Mutating a Minibinder Against a Triticinae Protein Kinase

The target was a non-specific serine/threonine protein kinase from Triticinae, possibly a single domain of it: MEVLALNGNNITAAFNNLRNLRQLNMSMNRLNGNLPASLFALPHLKILDLSNNIFDGYIPISSSSRPISLEVLDLSYNHLTGILPIKAFKNIRSLNLASNLFSGSLLVSTLALPHLKFLDLSDNHFEGDFPINFSSQQVPLEVLHLNGNNMSGALPTERGK

The starting design was a 63-residue minibinder: MLVKRLRVTFKASKEEGGSRPPASITLELIVPTPKDAEKAVELQKKFLPPEVDVEIEEFEEEE

Co-folded model of the target and the binder:
Amino acid sequence: MEVLALNGNNITAAFNNLRNLRQLNMSMNRLNGNLPASLFALPHLKILDLSNNIFDGYIPISSSSRPISLEVLDLSYNHLTGILPIKAFKNIRSLNLASNLFSGSLLVSTLALPHLKFLDLSDNHFEGDFPINFSSQQVPLEVLHLNGNNMSGALPTERGK
Amino acid sequence: MLVKRLRVTFKASKEEGGSRPPASITLELIVPTPKDAEKAVELQKKFLPPEVDVEIEEFEEEE
């Protein structure tokens, strides 16, 4: 079996006993299908990079789920869709979702995630107004990329308004 | 209290097939004993290419 020809189902079969897994990078591997929900349920996984593949569907996390263990998540350059499961991301420090098909509105709760320092949502289908109250929040966010979406209203700057 | 752990790192790549960058995979497991590291190597090699590089590094961490 060639590992480099994996898809969502093959990842589950190949790695379903990896409860000790701390980091996984499988970027640029032509992986297709849906993201495997079992990877997002691993109790110790901190860093996951599945960028530059051909995954589709949604991020397989229920909105009622406990927060996932991930601190660094890169799903950029795929064909992912849907809305973000914000409640699950309480432990995330770095979230790169650039160049996908994600949609919906950008909520203050997303930008105010308690550990989030880096957020790249560029080149998606996010829409609506930028949250009015963001500039008054004290948040750890240091880098925000929102270009290439359908956002309206005043965008935040490093300078206050 | 510091305890000894083992980091088992698997790296595989495939350079065959043209002009794109080589596809690669990296896994890192943290296990408590050398026997657990041996089990991890045996188990994961069933799913990885036979030319996979395996590194095992001992380190200490807070329990």

The site lay near the target's N-terminus and comprised a strand from Arg22 to Asn25, helical residues including Ala14 and Phe15, and loops bearing Leu4, Leu6, Leu18 and Asn20. All structures and binding effects described here were computed, and none was measured. Each mutant was made from, and compared with, the best design so far, called the reference. This was initially the starting design, which could not be placed reliably on the target.

F47S replaced an aromatic residue in the binder's helix that had no assignable contacts. The calculation was indifferent. The serine mutant also lacked a reliable pose, and the reference stood.

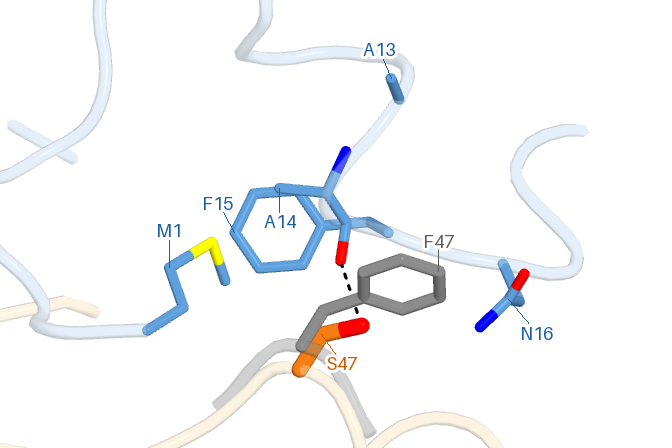
F47S with target Met1 and Ala13 to Asn16; in all close-ups the old side chain is gray, the new one orange and the target blue. Dashes in these pictures mark polar contacts in a single prediction; some don't hold up in repeat predictions, and the text doesn't count them.

E28D shortened an acidic side chain, with no known partner, in the binder's second strand. It was disfavored by the calculation and dropped. Neither design had a dependable pose, so contacts could not explain the difference.

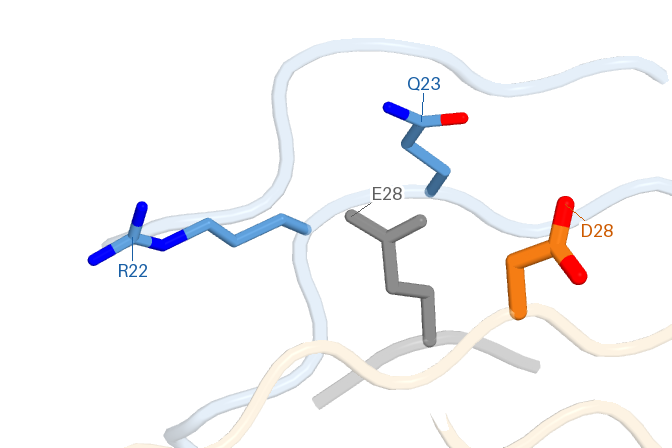
E28D with target Arg22 and Gln23.

T26I exchanged a hydroxyl-bearing residue in the same strand, also without defined contacts, for a hydrophobic one. Predicted affinity held level. The binding mode remained unresolved, and threonine was retained.

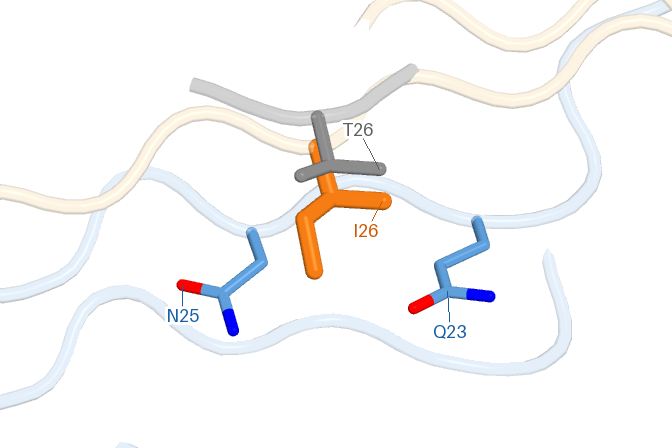
T26I with target Gln23 and Asn25.

A23S+L27I altered two more residues of that strand, neither with an established partner. The pair was expected to leave affinity about the same. The added hydroxyl and shifted branch point produced no clear pose, and neither was kept.

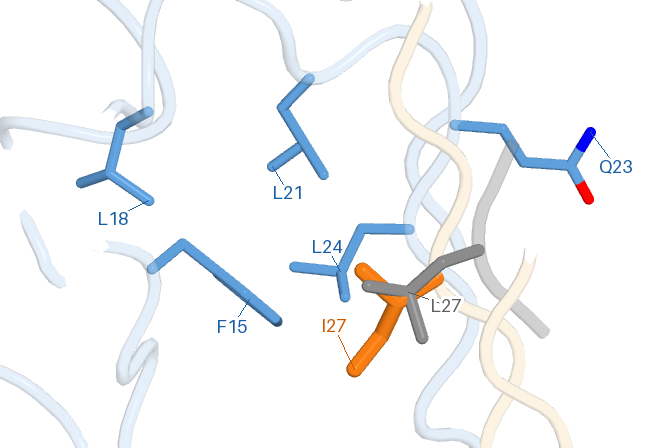
L27I with target Phe15, Leu18, Leu21, Gln23 and Leu24.

R20M removed a positive charge from a binder loop whose contacts were undefined. The calculation showed no preference. Placement was still uncertain, and arginine stayed.

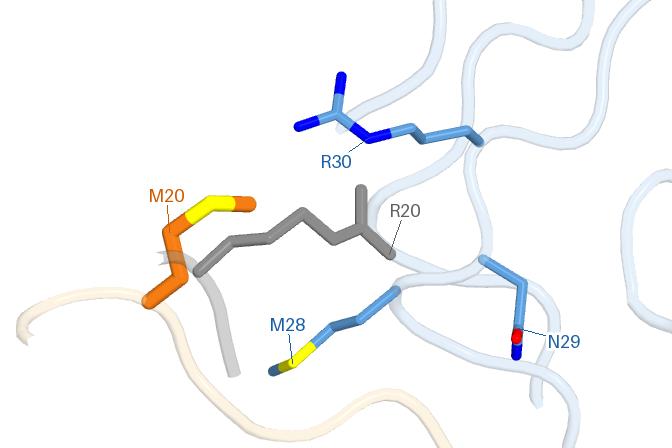
R20M with target Met28, Asn29 and Arg30.

A23L enlarged the binder's Ala23, which still had no identifiable partner. The prediction hardly moved. Extra hydrophobic bulk did not settle the pose, and the mutation was set aside.

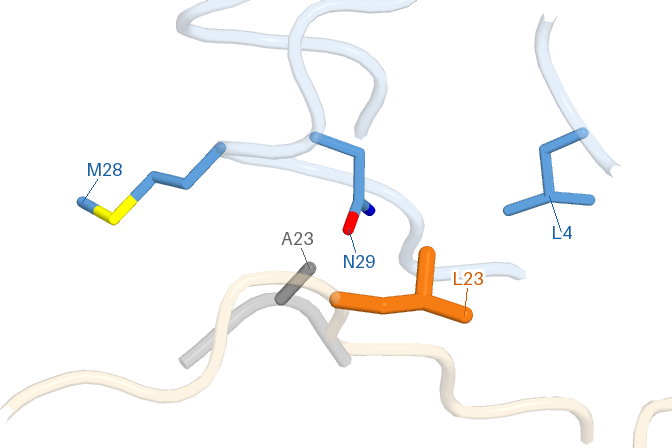
A23L with target Leu4, Met28 and Asn29.

K14R swapped one basic residue for another at a binder loop position without assigned contacts. No appreciable change in affinity was predicted. The complex remained ill-defined, and the reference was unchanged.

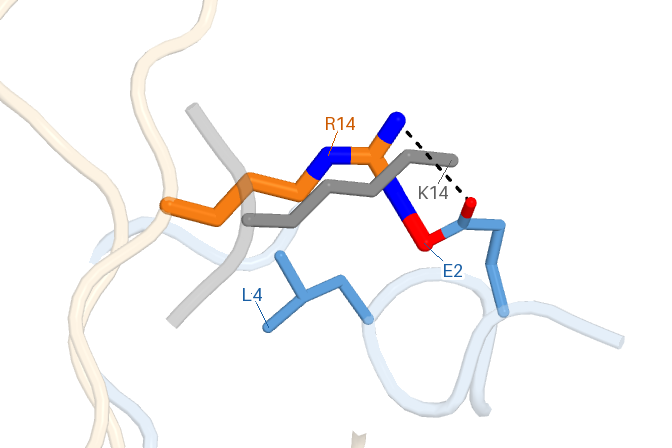
K14R with target Glu2 and Leu4.

R20K kept the charge of the binder's Arg20, still without a known partner, but removed its guanidinium group. It was neither favored nor disfavored. Like methionine, lysine yielded no trustworthy pose and was not adopted.

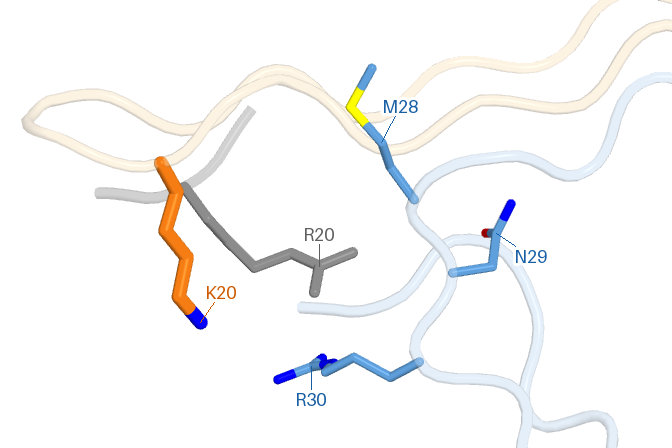
R20K with target Met28, Asn29 and Arg30.

V31P replaced a valine with no defined contacts in the loop after the binder's second strand. The modelled interface improved greatly, and this mutant became the reference. A credible pose emerged, in which the backbone of Pro31 hydrogen-bonded to target Asn20. Proline restricts backbone rotation, so it may have held the loop in a shape suited to that bond.

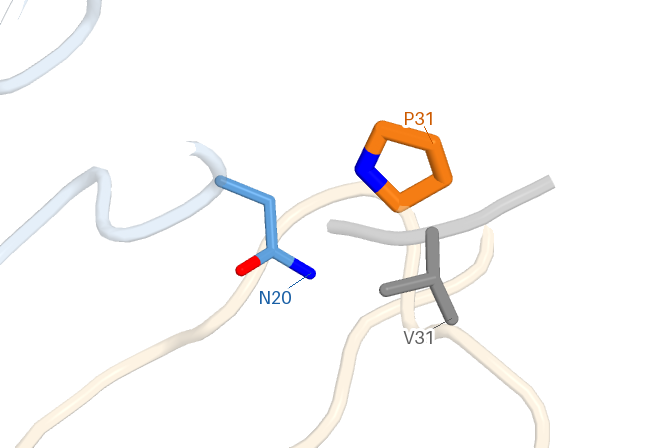
V31P with target Asn20.

A23K+P32K introduced two positive charges. The binder's Ala23 had rested against target Leu4, while its Pro32 had grazed target Asn20. The pair was expected to reduce affinity sharply and was discarded. The defined pose disappeared. A charge beside leucine or a loosened loop could have been responsible, but the two effects were not separated.

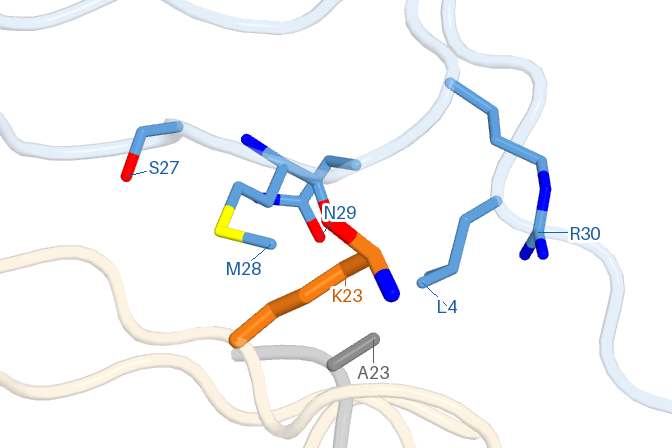
A23K with target Leu4 and Ser27 to Arg30.

P49G removed a binder loop proline that lay against target Val3. The calculation rated the mutant about level with the reference, which was retained. Glycine made no persistent contact, while binder Lys39 gained one with target Leu18. The Val3 contact was apparently dispensable, or its loss was offset.

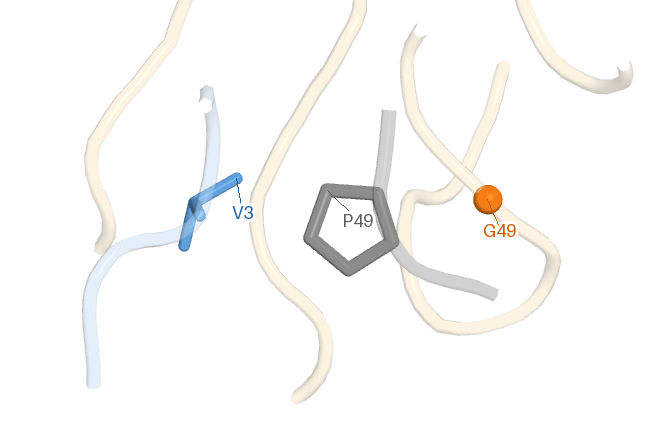
P49G with target Val3.

S24T added a methyl group to a binder strand residue that formed a backbone hydrogen bond with target Asn29. Predicted affinity was essentially unaltered, and serine stayed. Threonine made the same bond, as might be expected of an interaction that used the main chain.

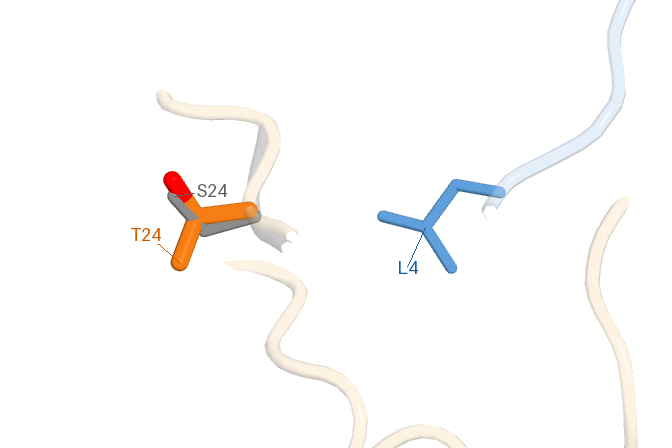
S24T with target Leu4.

E63D shortened the binder's C-terminal residue, which formed a salt bridge with target Arg22. The modelled interface neither improved nor deteriorated, and the mutation was not kept. Aspartate preserved the bridge, and binder Glu28 gained a hydrogen bond to target Gln23. A mobile chain end could probably accommodate either acid.

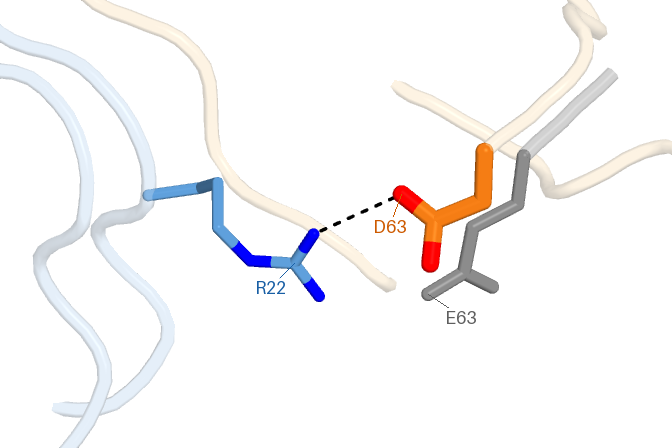
E63D with target Arg22.

F10L+Q44L changed the binder's first strand and its helix. Phe10 had only brushed target Leu4, and Gln44 had no consistent contact. The pair was expected to enhance affinity and became the reference. Leu10 made no lasting contact, whereas Leu44 nestled against target Ala14 and Phe15. Elsewhere, binder Thr33 gained a hydrogen bond to target Asn20, and binder Arg20 and Asp36 met target Arg30 and Leu18, respectively. Binder Ala23 and Ile25 lost touch with target Leu4, as did binder Leu27 with target Leu24. Covering a nonpolar patch with Leu44 was a plausible source of the gain, although neither mutation was tested alone.

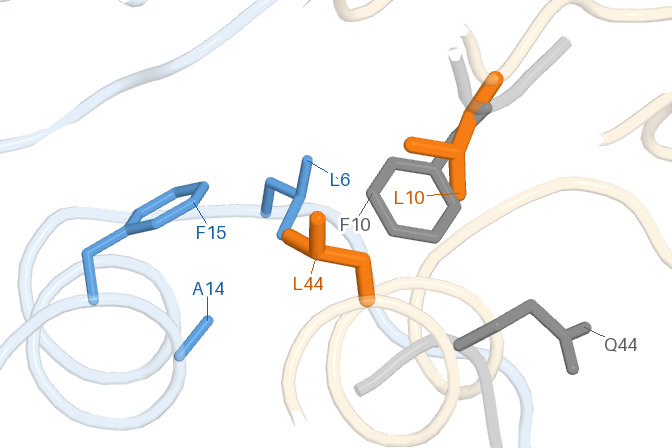
Q44L and F10L with target Leu6, Ala14 and Phe15.

E28R+I30T altered the stretch that paired with the target's strand. Binder Glu28 had made main-chain hydrogen bonds with target Arg22 and Gln23, and also packed against Gln23 and formed a further hydrogen bond to it. Binder Ile30 had bonded main chain to main chain with target Asn20 and leaned on target Arg22. The modelled interface deteriorated severely, and the pair was rejected. No reliable pose survived. The new arginine may have been repelled by Arg22, or threonine may have covered that residue less well than isoleucine; either could have upset the pairing.

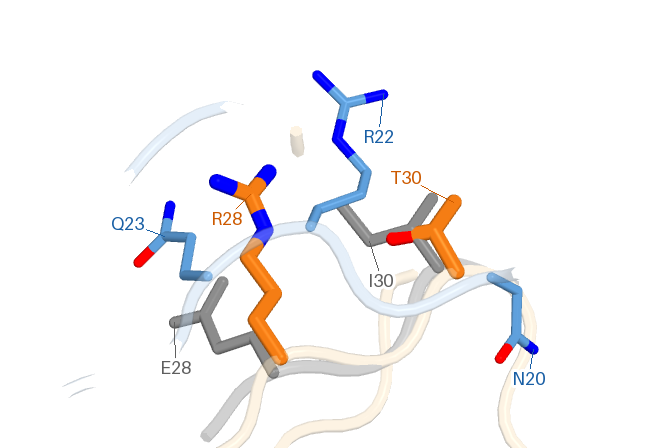
E28R and I30T with target Asn20, Arg22 and Gln23.

P21K+L29F replaced the binder's loop residue Pro21, in marginal contact with target Met28, and its strand residue Leu29, which sat against target Asn20 and Leu21. The calculation found little to choose between mutant and reference, so the reference stood. Lys21 remained peripheral, while Phe29 kept both partners and also reached target Leu18. Binder Leu27 regained target Leu24, and binder Pro31 and Thr33 settled against target Asn20. However, Thr33 lost its hydrogen bond, and binder Arg20 left target Arg30. The gains and losses may have cancelled.

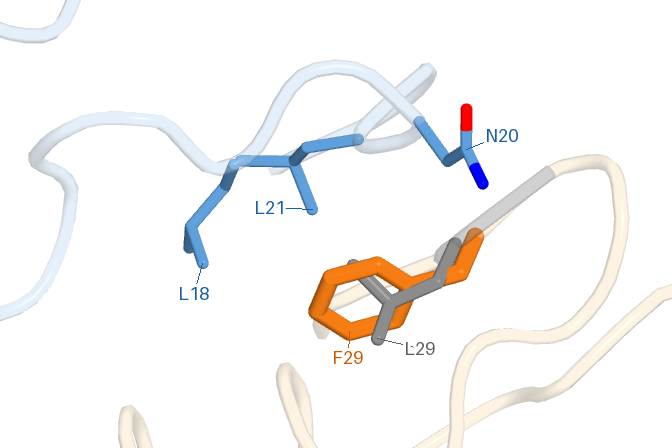
L29F with target Leu18, Asn20 and Leu21.

A23I enlarged the binder's Ala23, which by then only skimmed target Met28 and Asn29. It was favored by the calculation and carried forward. Ile23 made a hydrophobic contact with target Leu4. Binder Ser19 gained a hydrogen bond to target Glu2, and binder Pro21 took over the contact with target Arg30 from binder Arg20, relieving a close approach of like charges. Isoleucine suits a strand and probably supplied the reach to Leu4. Leucine had made no difference here, but it was tried before the binder had a defined pose, so the two were not directly comparable.

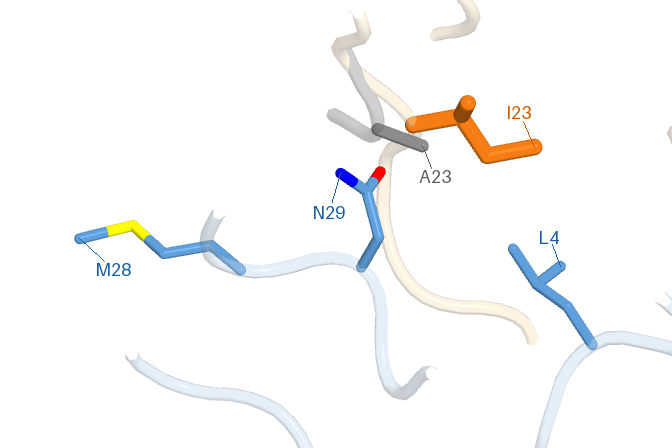
A23I with target Leu4, Met28 and Asn29.

The best design overall was therefore F10L+A23I+V31P+Q44L, which had a confidently modelled interface and was favored far above the start: MLVKRLRVTLKASKEEGGSRPPISITLELIPPTPKDAEKAVELLKKFLPPEVDVEIEEFEEEE

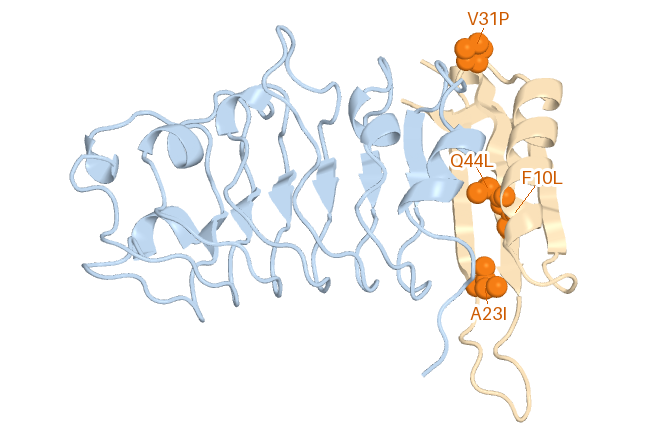
The final complex, with the target pale blue, the binder pale orange and side chains differing from the start as orange spheres.

For this target, the predictions favored a binder strand laid alongside the target's own. Binder Thr26, Glu28 and Ile30 supplied main-chain hydrogen bonds to target Asn25, Gln23, Arg22 and Asn20. Proline was favored at binder position 31, where it joined Thr33 in bonding to target Asn20.

Nonpolar side chains carried much of the remaining modelled interface. On the strand, binder Ile23 met target Leu4, and binder Leu27 and Leu29 covered target Leu21, with Leu29 also reaching Leu18. Around the helix, binder Leu43, Leu44, Phe47 and Leu48 together covered target Ala5, Leu6, Ala14 and Phe15. Phe47 had seemed dispensable only when there was no defined pose. At the edge, either acid at binder position 63 paired with target Arg22.

The predictions argued against aspartate at binder position 28, although only in the starting design, and strongly against A23K+P32K and E28R+I30T. Both pairs brought positive charge to the binding strand while altering a residue in the following loop. The safer course by these calculations was to keep position 23 hydrophobic and to preserve Glu28, Ile30, Pro31 and Pro32.